# Changing a minibinder against bacterial phosphoglycolate phosphatase

Target, bacterial phosphoglycolate phosphatase: MKEKKLVIFDFDGVIYNSEPLHFKSFNFALKSLELVITKEVYYETYCAYDDEGFFKNFLKDNEINHDDEFIGDLIKEKHSFFDENFDTETSMYHGSIGLIKELSKAYILGIGSGARREEIVRVLKREDLLSYFEEIVSSDETSYPKPNPETYILLLDRINETYQINPDECVVIEDTTKGVDAAKDAGMKCIGITNSVDRKFLNNADKVVDDYSEITIESLNNI

Starting minibinder: MKISQRLRDAMRRGGYDDRDIAKVDAKLEQNRQILRARGFSPAETAARLARQQRRWERMYDPR

In silico complex, binder last:
Amino acid sequence: MKEKKLVIFDFDGVIYNSEPLHFKSFNFALKSLELVITKEVYYETYCAYDDEGFFKNFLKDNEINHDDEFIGDLIKEKHSFFDENFDTETSMYHGSIGLIKELSKAYILGIGSGARREEIVRVLKREDLLSYFEEIVSSDETSYPKPNPETYILLLDRINETYQINPDECVVIEDTTKGVDAAKDAGMKCIGITNSVDRKFLNNADKVVDDYSEITIESLNNI
Amino acid sequence: MKISQRLRDAMRRGGYDDRDIAKVDAKLEQNRQILRARGFSPAETAARLARQQRRWERMYDPR
């Protein structure tokens, strides 16, 4: 049984769920074209795309001619709506808040995310959670997205400017196959939470949970 | 233990109040105790905490 020292949270799909606001924001931008996308179609077909990919594929599927400037204008409109509504949308994974507070009593906490730093800090400040975290690594600071381990390696390097923590003393909490793979390739332990994908897609994790209550000091030290 | 004036000023620029600062003071003291428990000398502990506070300046001040 190894004592763990650092718990690293992914942001999207673990602490914060931004997909409902993305969905609303895409529909807002599509209004100018008199188009709408349903929740079912969005989540089944389009939610995996980035903003550019969403608009290009959706317009293609609806047989609407477009160029890069047209796509850029839609992205701007989407971003404006997203930013205007960011602070009023409630999208926390509520079990994560209690977990953050409890684990902070025993562990150093960090965030390793593909989200932008501004978004992460804005949510954490809004929720009064920022002071629980010792370090944040965001897409603003990395060259390669998950499943590349860069995010988790960089986070540990920064933490080790203060501490001496080995990768196998770190536990990452992740919700995606790519995120689990990044954590394991960083030499860390990983708990997968079934917020986003079926359990079978998280099977590279050291443990898979359906509920934040399954994450305890005992369970962290047994993996 | 109290955070540096530099970090305190960064937190004020980021919109944090005295209660927020007190939470970070408490976190820094907790970290000091962790480092001392791991056997770092007082001088090395102070140096490591100074580096940590410089990183926190960016976390609390988006400038």
């Amino acid at each position: 049984m190894k004592e763990k020292k650092l718990v690293i949270f992914d942001f999207d799909g673990v602490i914060y769920n931004s997909e409902p606001l993305h969905f609303k924001s895409f529909n807002f931008a599509l209004k100018s074209l008199e188009l709408v996308i349903t929740k079912e179609v969005y989540y089944e077909t389009y939610c995996a795309y980035d903003d550019e990919g969403f608009f290009k594929n959706f317009l293609k599927d609806n047989e609407i001619n477009h160029d890069d400037e047209f796509i850029g204008d839609l992205i701007k409109e989407k971003h404006s709506f997203f930013d205007e509504n960011f602070d009023t949308e409630t999208s926390m994974y509520h079990g994560s808040i209690g977990l953050i507070k409890e684990l902070s009593k025993a562990y150093i906490l960090g965030i390793g995310s593909g989200a932008r730093r501004e978004e992460i800090v804005r949510v954490l400040k809004r929720e009064d959670l920022l002071s629980y975290f010792e370090e944040i690594v965001s897409s603003d600071e990395t060259s390669y997205p998950k499943p590349n381990p860069e995010t988790y390696i960089l986070l540990l390097d920064r933490i080790n400017e203060t501490y001496q923590i080995n990768p196998d003393e770190c536990v990452v909490i992740e919700d995606t196959t790519k995120g689990v793979d990044a954590a394991k390739d960083a030499g860390m332990k990983c708990i997968g939470i079934t917020n986003s994908v079926d359990r079978k897609f998280l099977n590279n994790a050291d443990k898979v949970v359906d509920d934040y209550s399954e994450i305890t000091i005992e369970s962290l030290n047994n993996i | 233990m109290k955070i540096s004036q530099r970090l305190r000023d960064a937190m004020r620029r980021g919109g944090y109040d005295d209660r927020d600062i007190a939470k970070v003071d408490a976190k820094l003291e907790q970290n000091r105790q962790i480092l001392r428990a791991r056997g770092f000398s007082p001088a090395e502990t102070a140096a490591r905490l100074a580096r940590q506070q410089r990183r926190w300046e960016r976390m609390y001040d988006p400038r």

All structures and binding effects here are computed predictions, not experimental measurements.

1. The binder substitutions D20N, K27S and R55Y are together predicted to be strongly deleterious, and the variant cannot be placed reliably on the target. In the starting design, K27 forms a salt bridge with target E134, and R55 with target E135 and E161. Losing these positive charges probably outweighs any relief of repulsion between D20 and target D128.

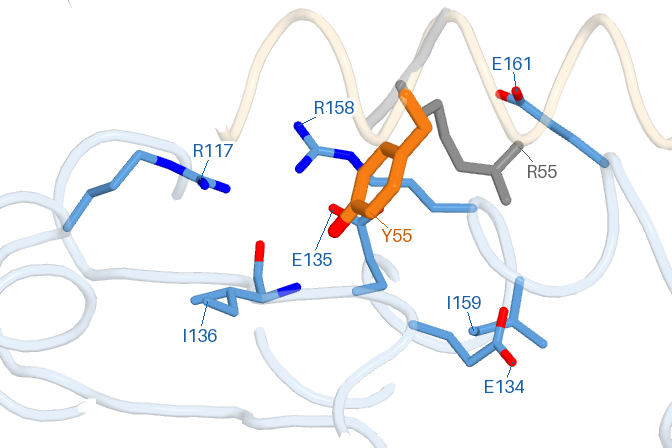
R55Y near target E135, R158 and E161, with the old side chain gray, the new one orange and target residues blue. The close-ups each come from a single predicted structure, whose polar contacts are dashed; the description keeps to bonds found in a majority of the models.

2. Combining D20V, R48Y and R55K is predicted to be strongly deleterious, leaving no dependable pose. On binder helix 3, R48 and R55 both hydrogen-bond to target T162 beforehand. Lysine keeps the charge at position 55 but may lack arginine's reach and hydrogen-bonding range.

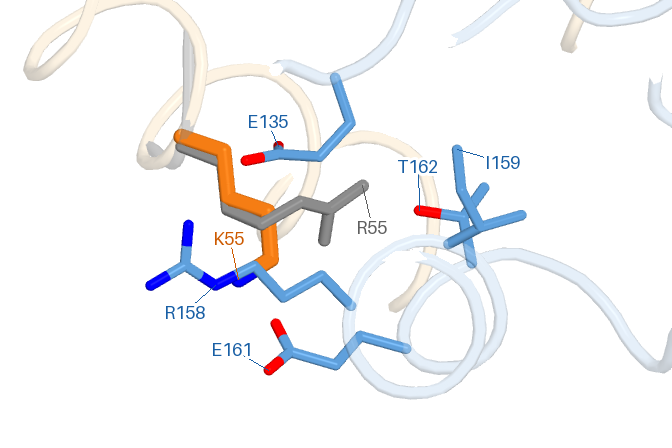
R55K beside target E135, E161 and T162.

3. R38Y with Y60K is predicted to be highly deleterious, and its placement is uncertain. The pair removes a positive charge near target K5, but also puts one where Y60 rests against target L130, a hydrophobic partner likely to suit lysine poorly.

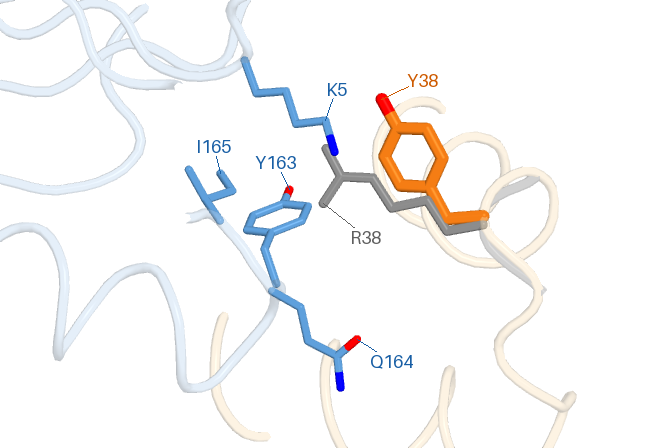
R38Y near target K5, Y163 and Q164.

4. On its own, R58K is predicted to be neutral. This helix 3 arginine has no lasting contact with the target, and lysine only grazes target R117, so little changes. The starting design remains the running best.

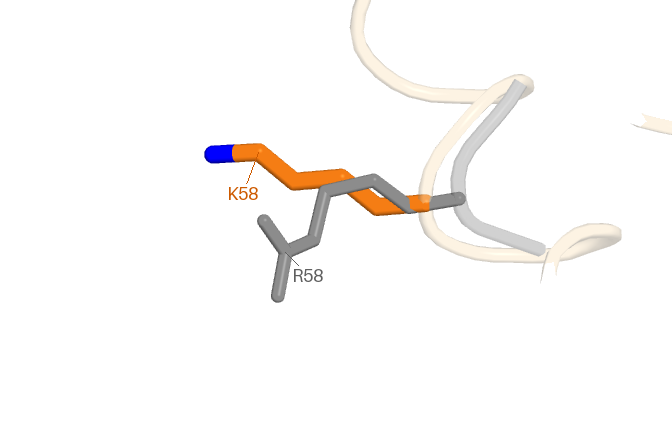
R58K, with no target residue near enough to draw.

5. The prediction for I34M, on binder helix 2, is neutral. Isoleucine just brushes target Y163, whereas methionine lies against both target I108 and Y163. The extra contact brings no evident advantage, and the substitution is not kept.

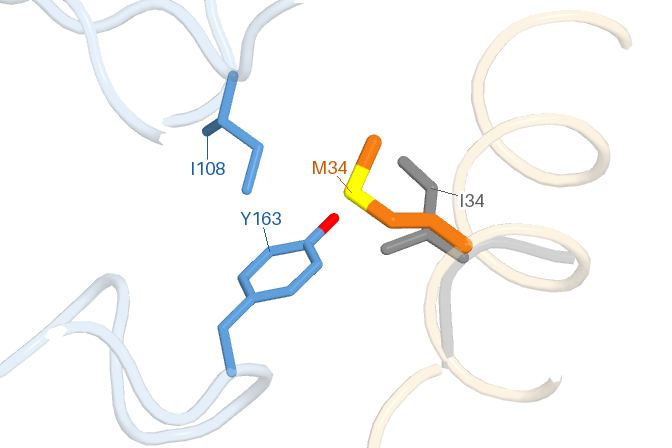
I34M with target I108 and Y163.

6. A variant carrying K27N and R48E is predicted to be strongly deleterious, with no clear binding mode. It gives up the lysine paired with target E134 and the arginine bonded to the backbone of target T162. A less positive binder plausibly fits this acidic surface worse.

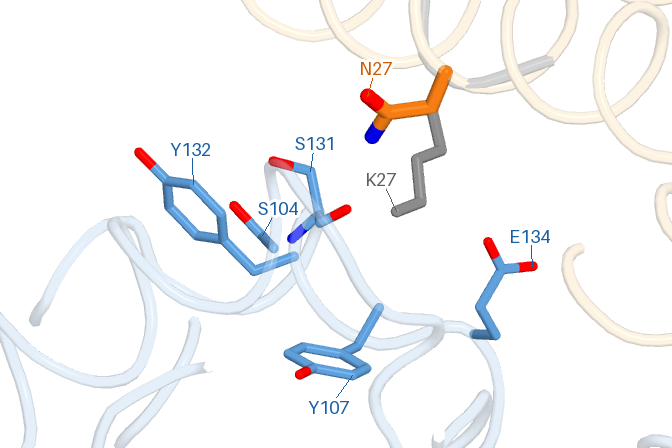
K27N near target S131, Y132 and E134.

7. N31Y is predicted to be beneficial and gives the new running best. Asparagine on helix 2 hydrogen-bonds to target E134 and Y163; tyrosine keeps the bond to E134 and lays its ring against target E134, T162 and Y163. Binder I34 and R38 also gain contact with target T162. The broader packing seems to outweigh the losses, which include the salt bridge from binder K23 to target D128.

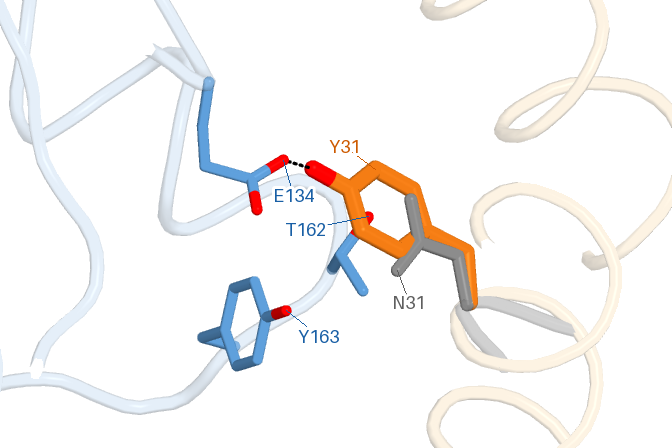
N31Y among target E134, T162 and Y163.

8. Adding L35I, R38F and R58K to this design is predicted to be strongly deleterious, and no reliable complex emerges. In the running best, L35 touches target T162, and R38 hydrogen-bonds to the backbone of target N160, T162 and Y163. A phenylalanine side chain cannot make those bonds, a possible cause that this combination does not isolate.

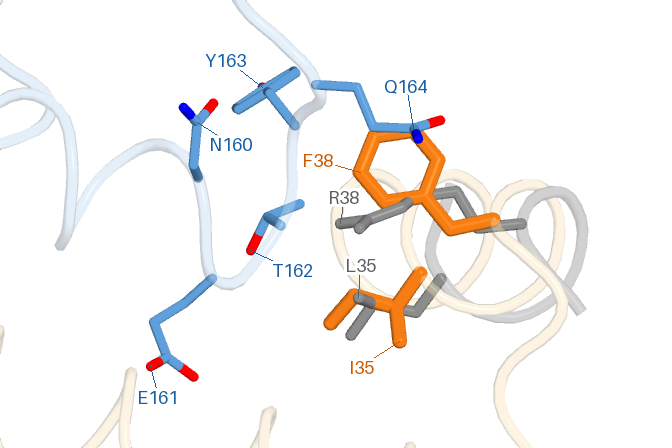
R38F and L35I beside target N160 through Q164.

9. Y60F is predicted to be deleterious. Either ring at this helix 3 position sits against target L130, but binder R38 loses its packing with target T162. The local contacts do not explain why the hydroxyl matters.

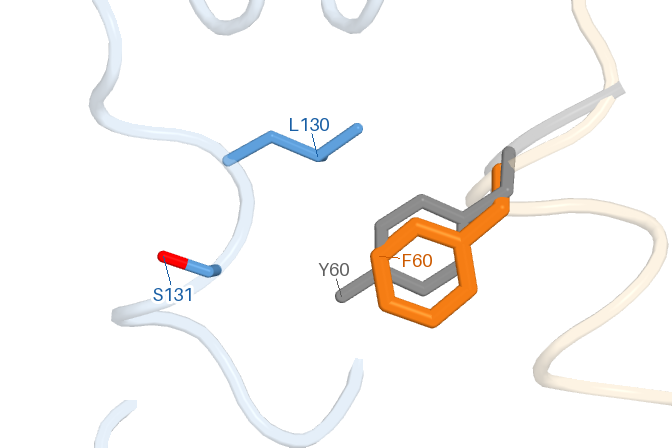
Y60F next to target L130 and S131.

10. Together, G14D, R38I and R48S are predicted to be highly deleterious, leaving the pose unresolved. The arginines they replace bond to the target backbone between N160 and Y163, which shorter side chains probably cannot match. Replacing G14 on helix 1 may also disturb its backbone hydrogen bond to target K125.

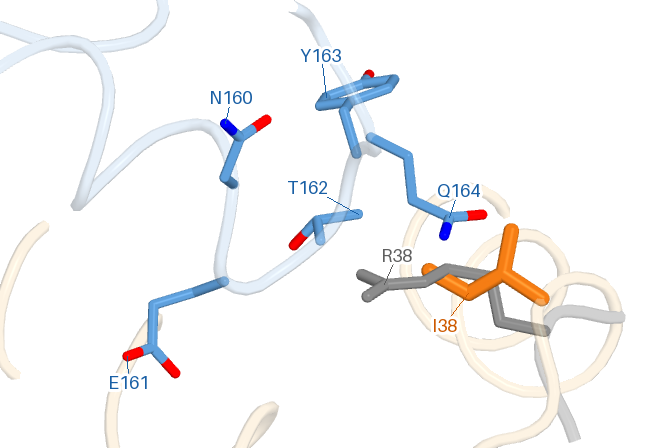
R38I near target N160, T162 and Y163.

11. For Y16L, Q30K and L35Q, the predicted effect is strongly deleterious, with no trustworthy placement. Beforehand, Y16 in a binder loop leans on target K125 and L35 on target T162, while Q30 scarcely reaches target Y163. A smaller residue at 16 and a polar one at 35 may weaken that packing.

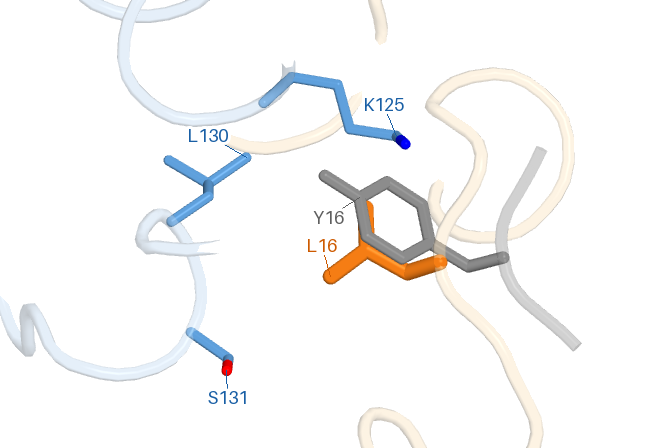
Y16L with target K125, L130 and S131.

12. R51Y, R55I and M59L, all on helix 3, are predicted to be strongly deleterious, and the new contacts cannot be assigned. The variant removes the arginines that pair with target E161 and E135 and reshapes the residue touching target L130 and I136. Lost charge pairing is a likely contributor.

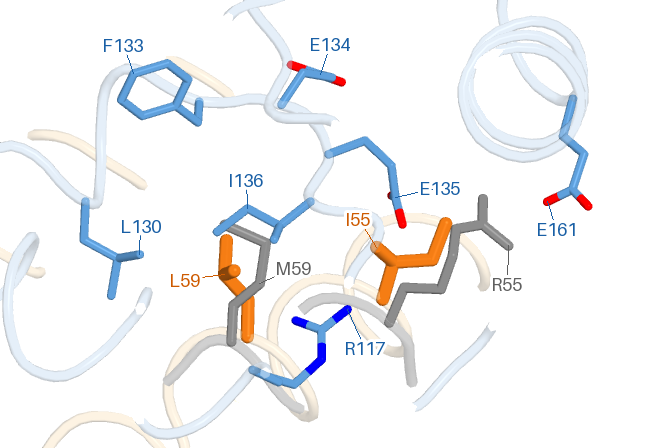
M59L and R55I near target L130, E135, I136 and E161.

13. I34V with M59Y is predicted to be beneficial, and both are carried forward. Valine retains isoleucine's contacts with target T162 and Y163. Tyrosine keeps methionine's contacts with target L130 and I136, extends to target R117 and E135, and hydrogen-bonds to E135 and the I136 backbone. A ring with a polar tip appears to suit this mixed surface, though neither substitution is tested alone. Binder Q30 and W56 also gain hydrogen bonds.

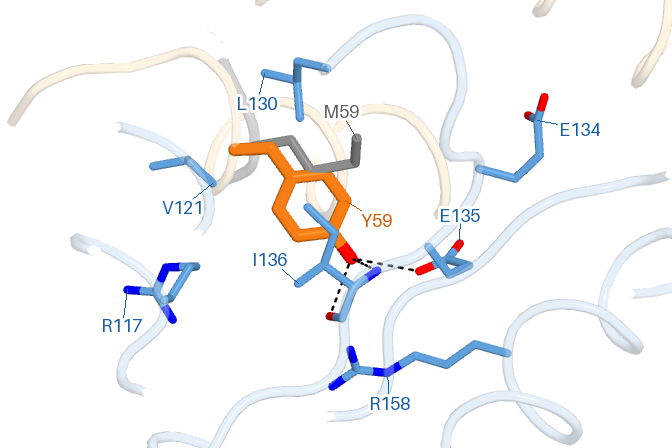
M59Y among target R117, L130, E135 and I136.

14. K23R, Q53E and R58K are jointly predicted to be beneficial, and all enter the running best. Where K23 on helix 2 only skims target S131, arginine lies along target S131 and Y132 and hydrogen-bonds to both. Binder D20 trades its proximity to target D128 for a bond to target S131, although Q30 and Y31 lose hydrogen bonds. Position 53 has no steady contact before or after, and K58 engages target R117 less than R58 did. The contacts suggest a role for R23 without proving it.

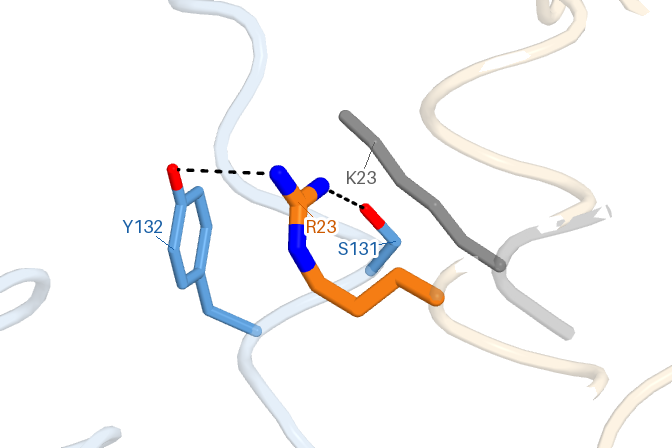
K23R beside target S131 and Y132.

15. Pairing D20T with V34F is predicted to be strongly deleterious and yields no convincing pose. Threonine may not reproduce the hydrogen bond from D20 to target S131, and phenylalanine may be too bulky where valine meets target T162 and Y163.

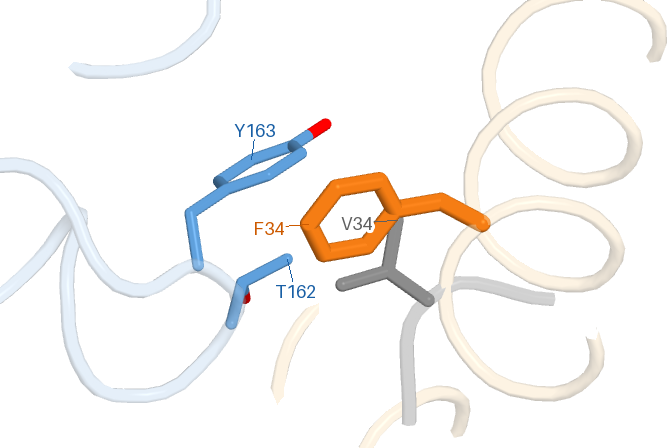
V34F next to target T162 and Y163.

16. With G15A and R38Q, the prediction is highly deleterious and the binding geometry uncertain. Loop residue G15 hardly contacts target K125, but alanine could restrict the turn. Glutamine, shorter than arginine and uncharged, may miss the bond R38 makes to the backbone of target T162.

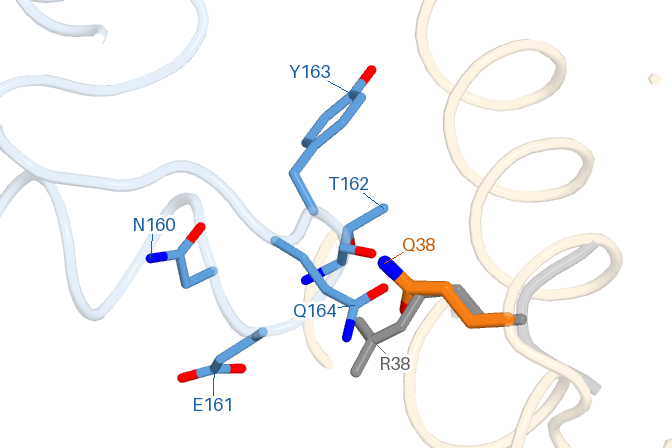
R38Q near target T162, Y163 and Q164.

17. R48Y plus R55F is predicted to be strongly deleterious, with no well-defined complex. In the running best, R48 bonds to the backbone of target E161, and R55 forms salt bridges with target E135 and E161. Aromatic rings cannot replace that charge pairing, which probably contributes.

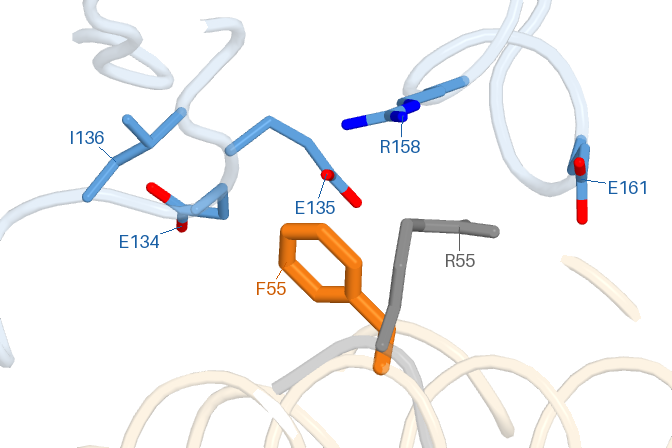
R55F with target E135, R158 and E161.

18. L35E and Y59F together are predicted to be strongly deleterious, and the binder's position is unclear. Glutamate brings a negative charge to where leucine rests on target T162, while phenylalanine lacks the hydroxyl for bonding to target E135 and I136. Either or both could be responsible.

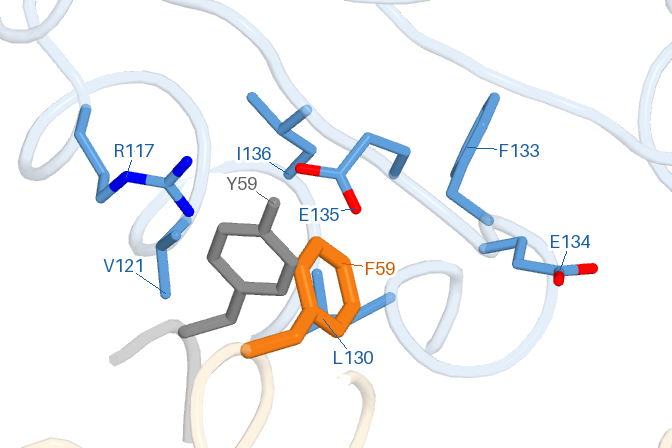
Y59F among target R117, L130, E135 and I136.

The best design overall is variant 14, which carries K23R, N31Y, I34V, Q53E, R58K and M59Y and is predicted to be far better than the start.

Final minibinder: MKISQRLRDAMRRGGYDDRDIARVDAKLEQYRQVLRARGFSPAETAARLARQERRWEKYYDPR

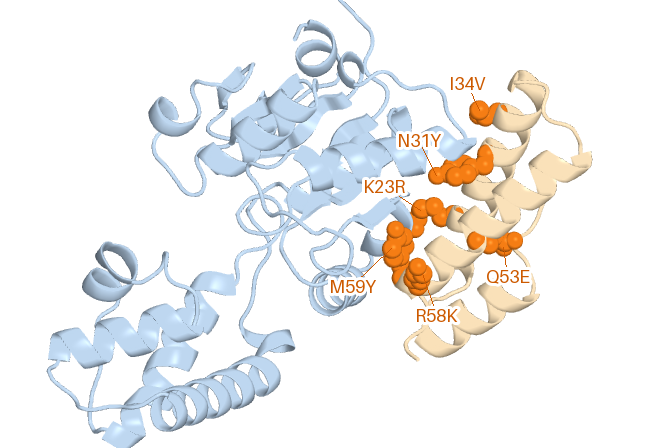
The final complex, with the target pale blue, the binder pale orange and side chains that differ from the start as orange spheres.

The predictions favor a binder whose helices 2 and 3 present positive side chains to the target's acidic patch: K27 to target E134, R51 to target E161, and R55 to target E135 and E161. They also favor arginines that reach hydrogen-bond partners, with R38 and R48 meeting the backbone of target T162 and E161, and R23 meeting target S131 and Y132.

Around these charges, the predictions favor tyrosines: Y31 against target E134, T162 and Y163, Y59 across target L130, E135 and I136, and Y60, in preference to phenylalanine, on target L130. Aliphatic residues at 34 and 35 cover target T162, and Y16 covers target K125 and L130.

The predictions argue against trading the basic interface residues for acidic, aromatic or shorter ones. Every variant that replaces binder K27, R38, R48, R51 or R55 is predicted to be strongly deleterious, although each carries other substitutions too, so the evidence is firmer for the group than for any single position.